Biochemist: The target is a DUF1036 domain-containing protein, with this sequence: MLKFINQYPQKLAVTIMWYTPNCVDGGNWTKKGWWNLTPGQSAIVHGGDLSDVNRYWCYFAHAEDGAFWAGDVARQAPPRAFDWCEWTGSTDSTQIGYRIQDVGDHDDLNITLTS

The starting minibinder is: QEDEDEDEEDDENGAEVERKVNEMLKNMSPKFLRNRLKFVESMIKAGRDLMPMWDKKLDAPVPVKMTRRQLRRMARKIEKLLQ

In silico complex, binder last:
Amino acid sequence: MLKFINQYPQKLAVTIMWYTPNCVDGGNWTKKGWWNLTPGQSAIVHGGDLSDVNRYWCYFAHAEDGAFWAGDVARQAPPRAFDWCEWTGSTDSTQIGYRIQDVGDHDDLNITLTS
Amino acid sequence: QEDEDEDEEDDENGAEVERKVNEMLKNMSPKFLRNRLKFVESMIKAGRDLMPMWDKKLDAPVPVKMTRRQLRRMARKIEKLLQ
């Protein structure tokens, strides 16, 4: 399972992107959001064994004060809940940068979002 | 110059954009200022104009349209804060 823990003093929202070969709307990855976490809250965002899917998982998070946790993999994300193939966008989507997380051979990972 | 001619999109909403930018940057730590600067620079390089900003009414980030001049101004503000 993949779990996010908010140890930042602001509300934040999380999206993940994971390997799904031959995604119906194109590409080989699915992106899904948003999990909203108040300070101190945690959520399981994917329940299965992580390394059975892929060694690499992606995430992005942003907080209500404008802080964000990101990497260099550019994708589009809308301001509302979504479940899209990696290249899908909309007229009101914005670019985010997914961070690549190496999960190795682990089935479970906790990601703690801090200052 | 052509960038200055694009400032005519700075109407009442342009003042609101500037206020939102200033509020976002006001108490931002150097770590997150550097993240935001990199993001603003990537938007300028890619020719993108939609900045995600948290909207309290919707409890979600929403796109805020920013001109290329507004993005460059934002980048300069962040650079000054990091000095």

All structures and binding outcomes here are computed predictions, not assay results. How does N to A at position 35 of the binder look for binding?

Structural biologist: Promising: predicted binding improves, making this mutant the running best. In the binder's second helix, N35 rests against target F68 and hydrogen-bonds to its backbone, while alanine only grazes it. Elsewhere, binder W54 loses target A13, and binder D59 approaches the like-charged target E64. These shifts don't explain the gain.

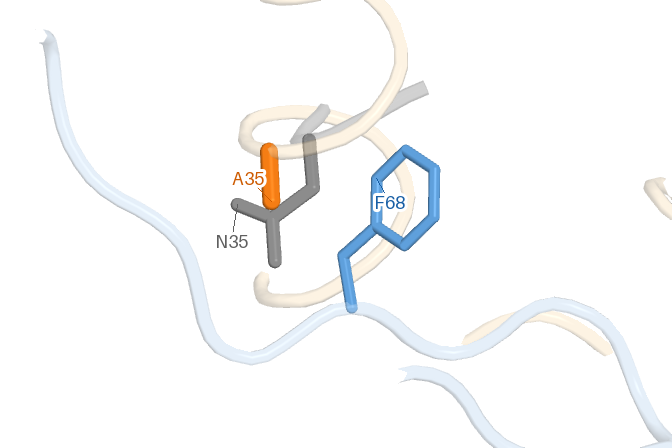
N to A at position 35 beside target F68, with the old side chain gray, the new one orange and the target blue. Each close-up shows one of several predicted models, with close polar atoms joined by dashes; only those that persist from model to model count as bonds in the text.

Biochemist: Does F to R at position 39 leave binding unchanged?

Structural biologist: No, predicted binding falls sharply. F39, also in the second helix, lies against target F68, Q95 and I96, and with arginine no reliable complex emerges. A long, positively charged side chain may suit that largely nonpolar patch poorly.

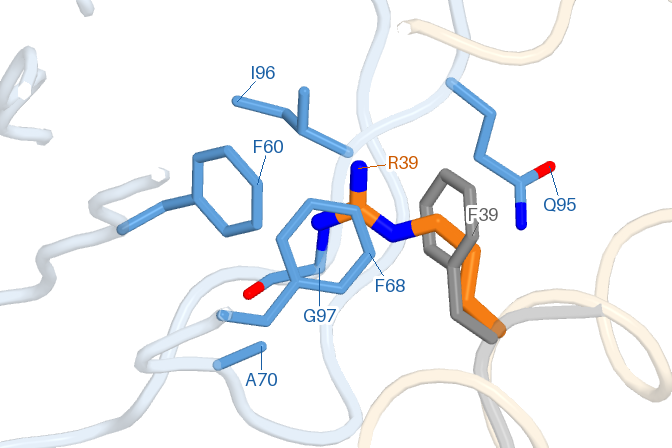
F to R at position 39, overlaid on the earlier pose, near target F68, Q95 and I96.

Biochemist: Would F to R at position 39 be worth keeping if paired with D to A at position 59?

Structural biologist: No, predicted binding is far below the running best, and the binder's placement is uncertain. Alanine cannot form the salt bridge from binder D59 to target K11, but arginine alone is already so damaging that alanine's cost is unknown.

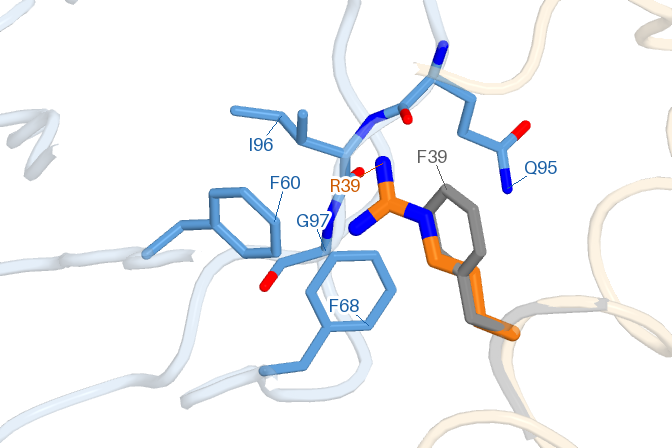
F to R at position 39, overlaid on the earlier pose, near target F60, F68 and Q95.

Biochemist: How would F to E at position 32 change the interaction with the target?

Structural biologist: It is predicted to weaken it greatly. F32 reaches from the second helix to target Y8, A67, F68, W69 and S115. Glutamate yields no dependable binding mode, probably because burying a charge among those aromatic rings is costly.

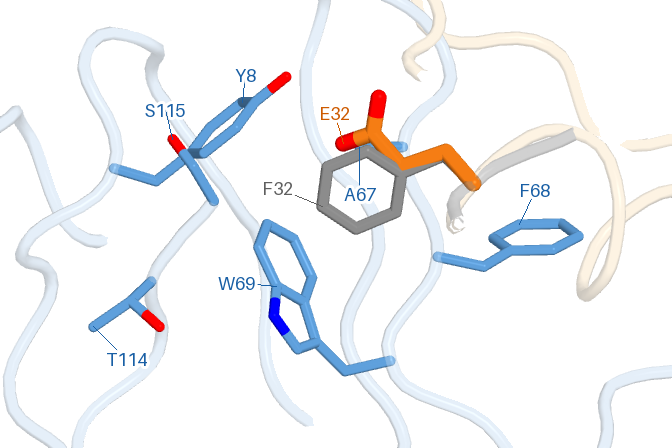
F to E at position 32, overlaid on the earlier pose, near target Y8, F68 and W69.

Biochemist: So if I introduce L to P at position 50 and A to F at position 60, does binding go down?

Structural biologist: Yes, it drops steeply in the prediction, with no convincing complex. L50, in the binder's first strand, contacts target D92 and T94, while A60, in the second, has no steady partner. Proline could disrupt its strand, or phenylalanine could crowd the interface.

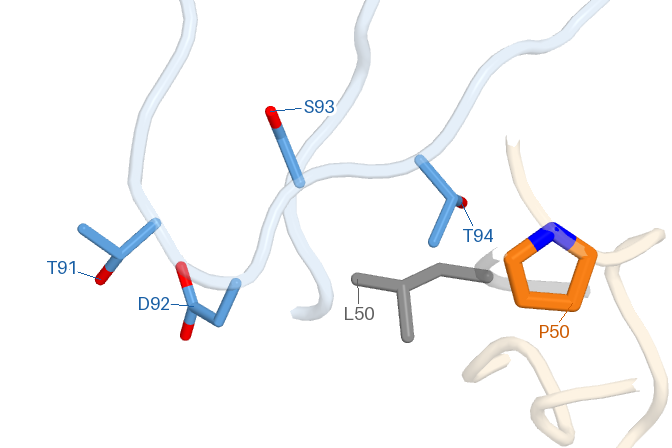
L to P at position 50, near target D92 and T94.

Biochemist: With V to A at position 62 and E to K at position 79, should we expect the binder to improve?

Structural biologist: Yes, a large improvement is expected, and both changes join the running best. Binder V62, in the second strand, brushes target P79, and alanine brushes P79 and T94. Binder position 79, in the third helix, has no steady target contact either way. Elsewhere, binder A35 settles against target F68, and binder R36 and R48 gain hydrogen bonds to target H62 and Q95, respectively. However, Q95 loses its hydrogen bond with binder S42 and its packing with R48, and binder L50 leaves target T94. The binder may seat better, but neither change can take sole credit.

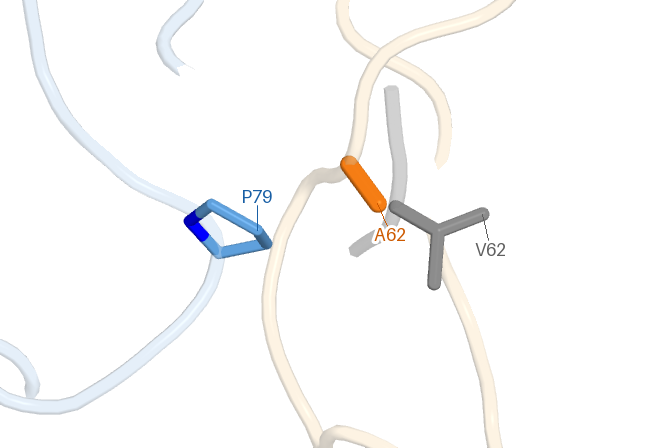
V to A at position 62, beside target P79.

Biochemist: How does W to L at position 54 look for binding?

Structural biologist: Poor; predicted binding deteriorates badly. From the first strand, W54 spans target K11, L12, A13, H62, A63 and E64. The mutant has no clear placement, plausibly because leucine cannot cover so broad a surface.

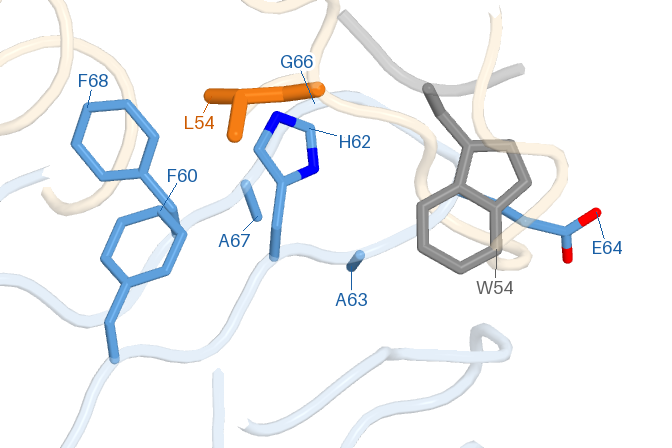
W to L at position 54, overlaid on the earlier pose, near target H62, A63 and E64.

Biochemist: Does R to S at position 36 leave binding unchanged?

Structural biologist: No, computed binding goes far down, and the pose becomes unreliable. R36, in the second helix, hydrogen-bonds to target H62 and the G66 backbone while leaning on F68. Serine is presumably too short to bridge them.

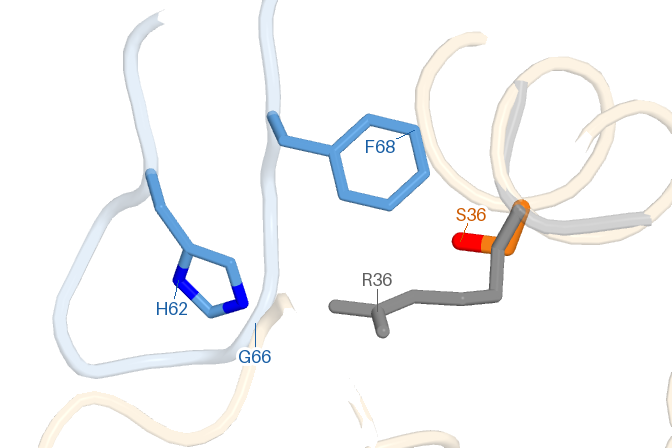
R to S at position 36, overlaid on the earlier pose, near target H62, G66 and F68.

Biochemist: If A to Q at position 35 and W to N at position 54 were adopted, would they be worth keeping?

Structural biologist: No, predicted binding declines severely, leaving no trustworthy complex. Glutamine adds bulk where binder A35 meets target F68, and small, polar asparagine replaces the wide ring of binder W54. Given the leucine mutant, losing tryptophan may be enough.

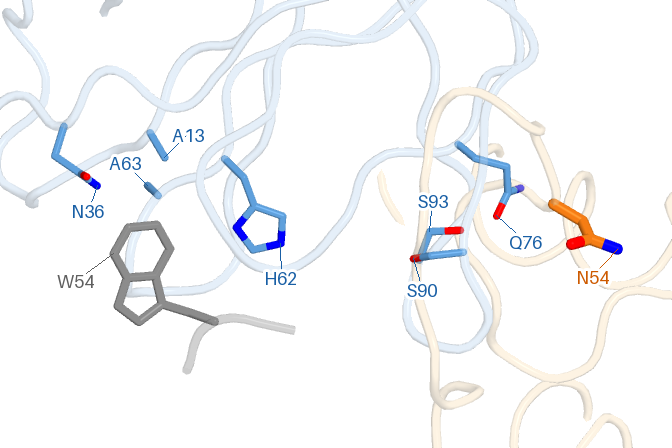
W to N at position 54, overlaid on the earlier pose, near target A13, H62 and A63.

Biochemist: How would F to M at position 39 with A to V at position 60 change the interaction?

Structural biologist: They are expected to weaken it greatly. Methionine keeps target F68 but trades Q95 and I96 for target F60. Binder A60 sits against target W34 and P79 in the running best, and valine holds neither. Despite some gains at target Q95 and D92, target H62 loses its hydrogen bonds with binder R36 and P52. Either change could be responsible.

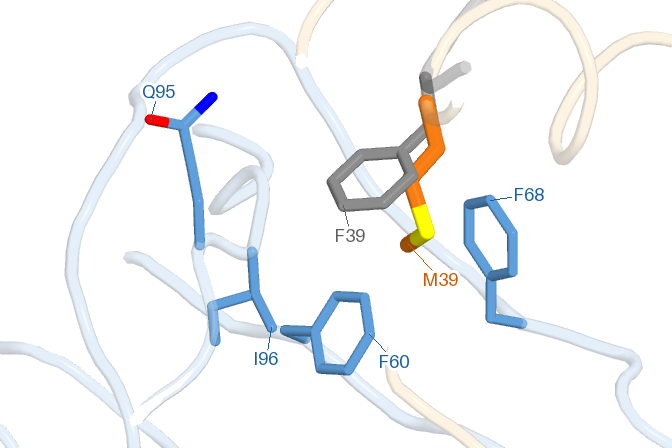
F to M at position 39, near target F60, F68, Q95 and I96.

Biochemist: If I introduce M to H at position 24 and R to T at position 48, does binding go down?

Structural biologist: Yes, modelled binding drops heavily, with no settled placement. M24, in the first helix, covers target G66, and R48, in a binder loop, hydrogen-bonds to target Q95. Histidine may fit less snugly, or threonine may lack the reach.

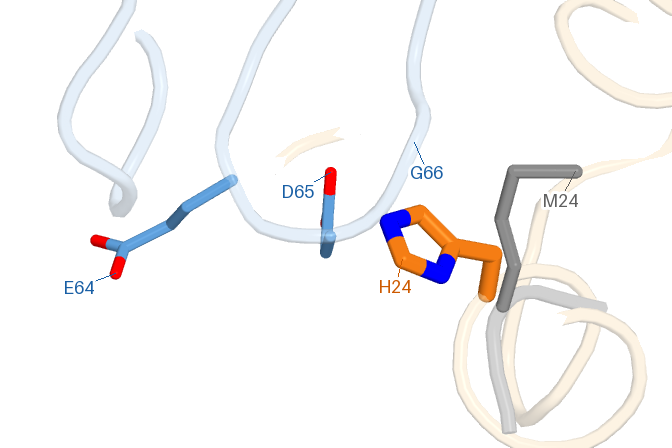
M to H at position 24, near target E64, D65 and G66.

Biochemist: Should we expect improvement from F to T at position 39 and P to T at position 52?

Structural biologist: No, expect a steep decline. Binder F39 contacts target F68, Q95 and I96, while P52, in the first strand, rests on target T94 and makes a backbone hydrogen bond to H62. The mutant docks unconvincingly, perhaps partly because proline's rigidity positions that backbone.

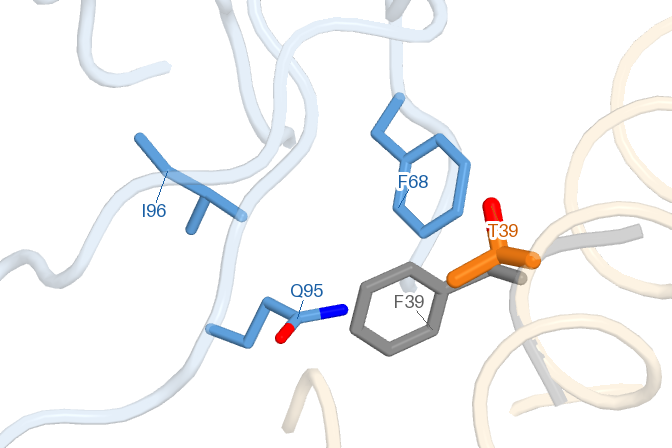
F to T at position 39, overlaid on the earlier pose, near target F68, Q95 and I96.

Biochemist: How do P to L at position 52 and K to G at position 56 look?

Structural biologist: Poor; predicted binding is far weaker, and the complex is ill defined. Binder K56 only skims target E64, so losing the proline against target T94 seems the likelier cause, although glycine could also loosen the binder's loop.

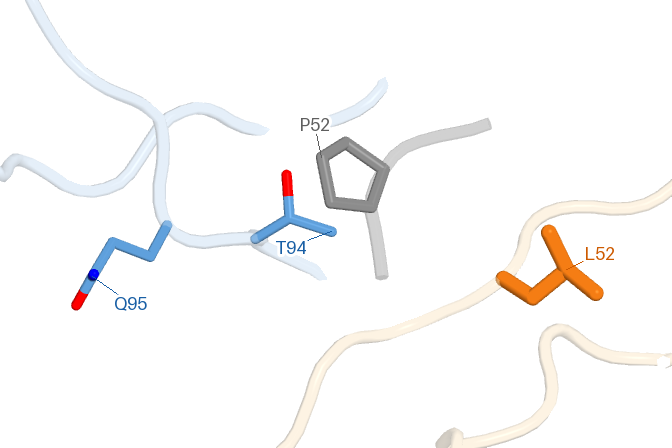
P to L at position 52, overlaid on the earlier pose, near target T94 and Q95.

Biochemist: Do F to E at position 39 and D to E at position 59 leave binding unchanged?

Structural biologist: No, predicted binding goes up, and both enter the running best. Binder E39 retains only target F68. Binder E59, like the aspartate, forms a salt bridge with target K11 and a backbone hydrogen bond to target N36. Binder A62 closes onto target P79, binder R48 swaps its hydrogen bond to target Q95 for packing, and binder P52 loses its bond to target H62. The contacts don't clearly explain the gain, but position 39 apparently needs no ring.

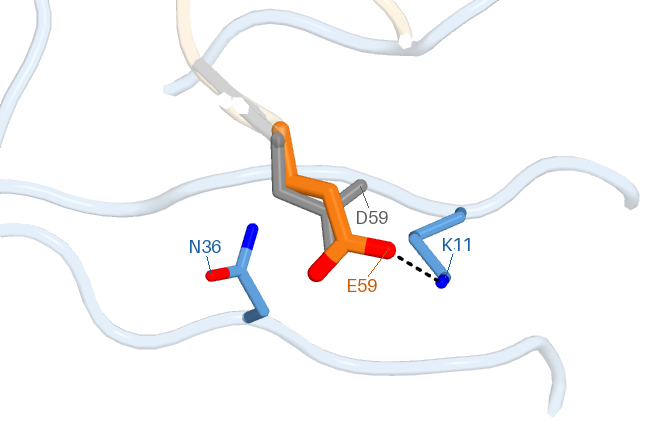
D to E at position 59, near target K11 and N36.

Biochemist: Would L to F at position 58 be worth keeping?

Structural biologist: No, computed binding declines sharply. L58, in a binder loop, nestles against target P79, which phenylalanine hardly meets. Binder K31 also loses its hold on target T114 and S115, suggesting that the rigid ring shifts the binder.

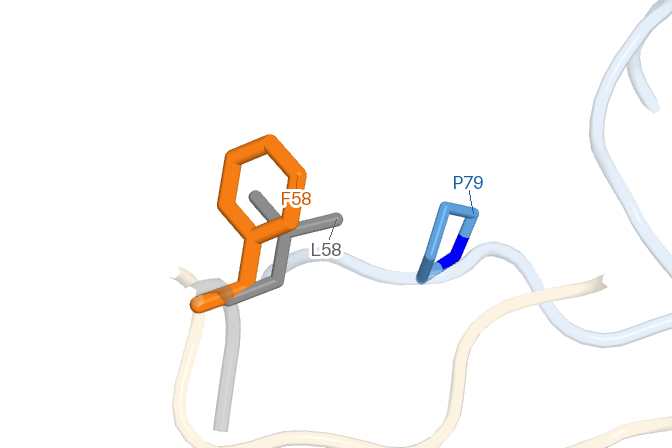
L to F at position 58, beside target P79.

Biochemist: How would F to V at position 32 and E to Y at position 59 change the interaction?

Structural biologist: They would weaken it greatly, by the prediction, leaving no credible pose. Valine probably underfills the site formed by target Y8, F68 and W69, and tyrosine lacks the charge to pair with target K11. Their effects can't be separated.

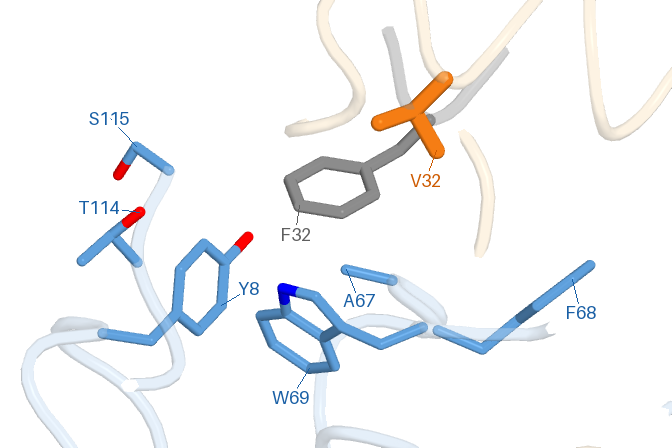
F to V at position 32, overlaid on the earlier pose, near target Y8, F68 and W69.

Biochemist: If I combine R to S at position 36 with P to W at position 61, does binding go down?

Structural biologist: Yes, predicted binding plunges, and the placement is doubtful. Binder P61 lies against target W34 and H62, where tryptophan may be too large. But losing binder R36, with its bonds to target H62 and G66, was already very harmful alone.

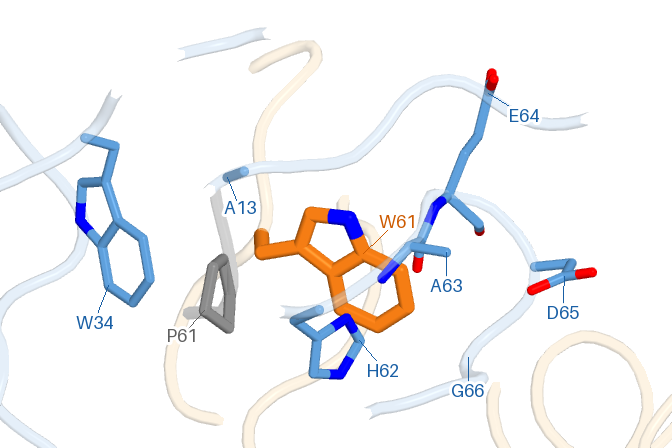
P to W at position 61, overlaid on the earlier pose, near target W34 and H62.

Biochemist: With W to F at position 54, should we expect the binder to improve?

Structural biologist: No, expect a large decline, with no reliable complex. Aromatic character alone seems insufficient: spanning target K11 to A13 and H62 to E64 probably takes tryptophan's double ring.

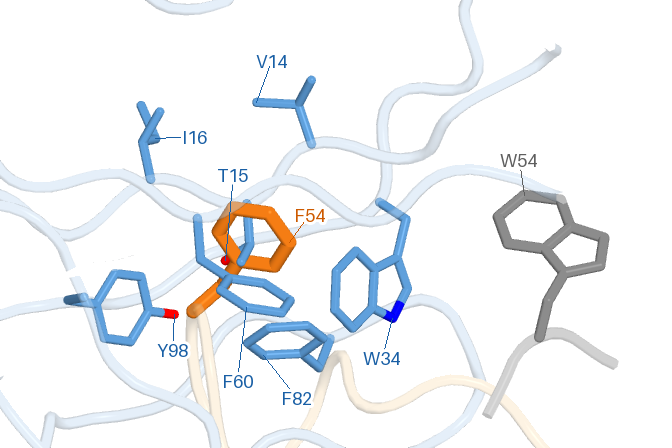
W to F at position 54, overlaid on the earlier pose, near target I16, W34 and F60.

Biochemist: How do K to S at position 31 and R to Y at position 48 look for binding?

Structural biologist: Poor; modelled binding deteriorates greatly. K31, in the second helix, hydrogen-bonds to the backbone of target T114 and S115, whereas serine sits against target F68 instead. Tyrosine gives up binder R48's contact with target Q95, and binder M24 and A62 lose target G66 and P79, respectively. Either long, basic side chain may help anchor the binder.

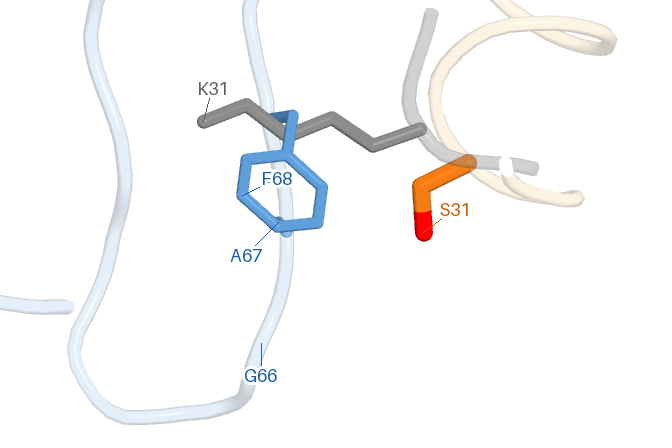
K to S at position 31, with the old binder overlaid on the new pose, near target G66, A67 and F68.

Biochemist: Which design comes out best overall?

Structural biologist: The one carrying A35, E39, E59, A62 and K79, which has a confidently modelled interface and is predicted to bind far better than the start: QEDEDEDEEDDENGAEVERKVNEMLKNMSPKFLRARLKEVESMIKAGRDLMPMWDKKLEAPAPVKMTRRQLRRMARKIKKLLQ

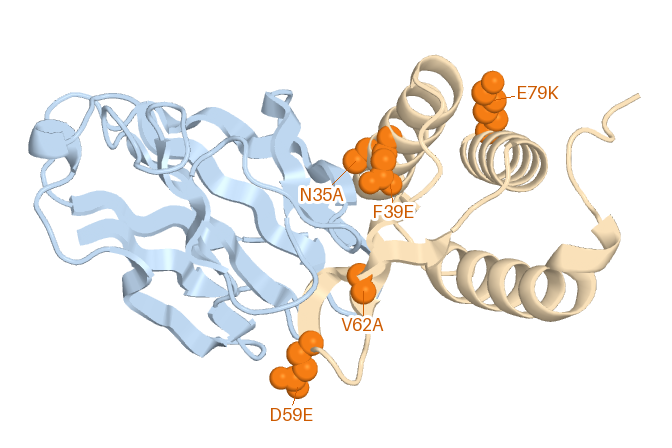
The final complex, with the target pale blue, the binder pale orange and side chains that differ from the start as orange spheres.

Biochemist: What does this target want from a binder?

Structural biologist: The predictions favor three main binder anchors: phenylalanine at 32 among target Y8, F68 and W69, arginine at 36 reaching target H62 and G66, and tryptophan at 54 across the surface around target A13 and A63. They also prefer leucine to phenylalanine at 58, against target P79, and alanine to asparagine at 35.

Less certainly, because these changes come in pairs, they favor an acid at 59 for target K11, lysine at 31, arginine at 48, proline at 52 and small side chains at 60 and 62. Position 39 accepts phenylalanine, or glutamate alongside binder E59. They argue against arginine at 39, against a charge at 32, and against shrinking any of the three anchors.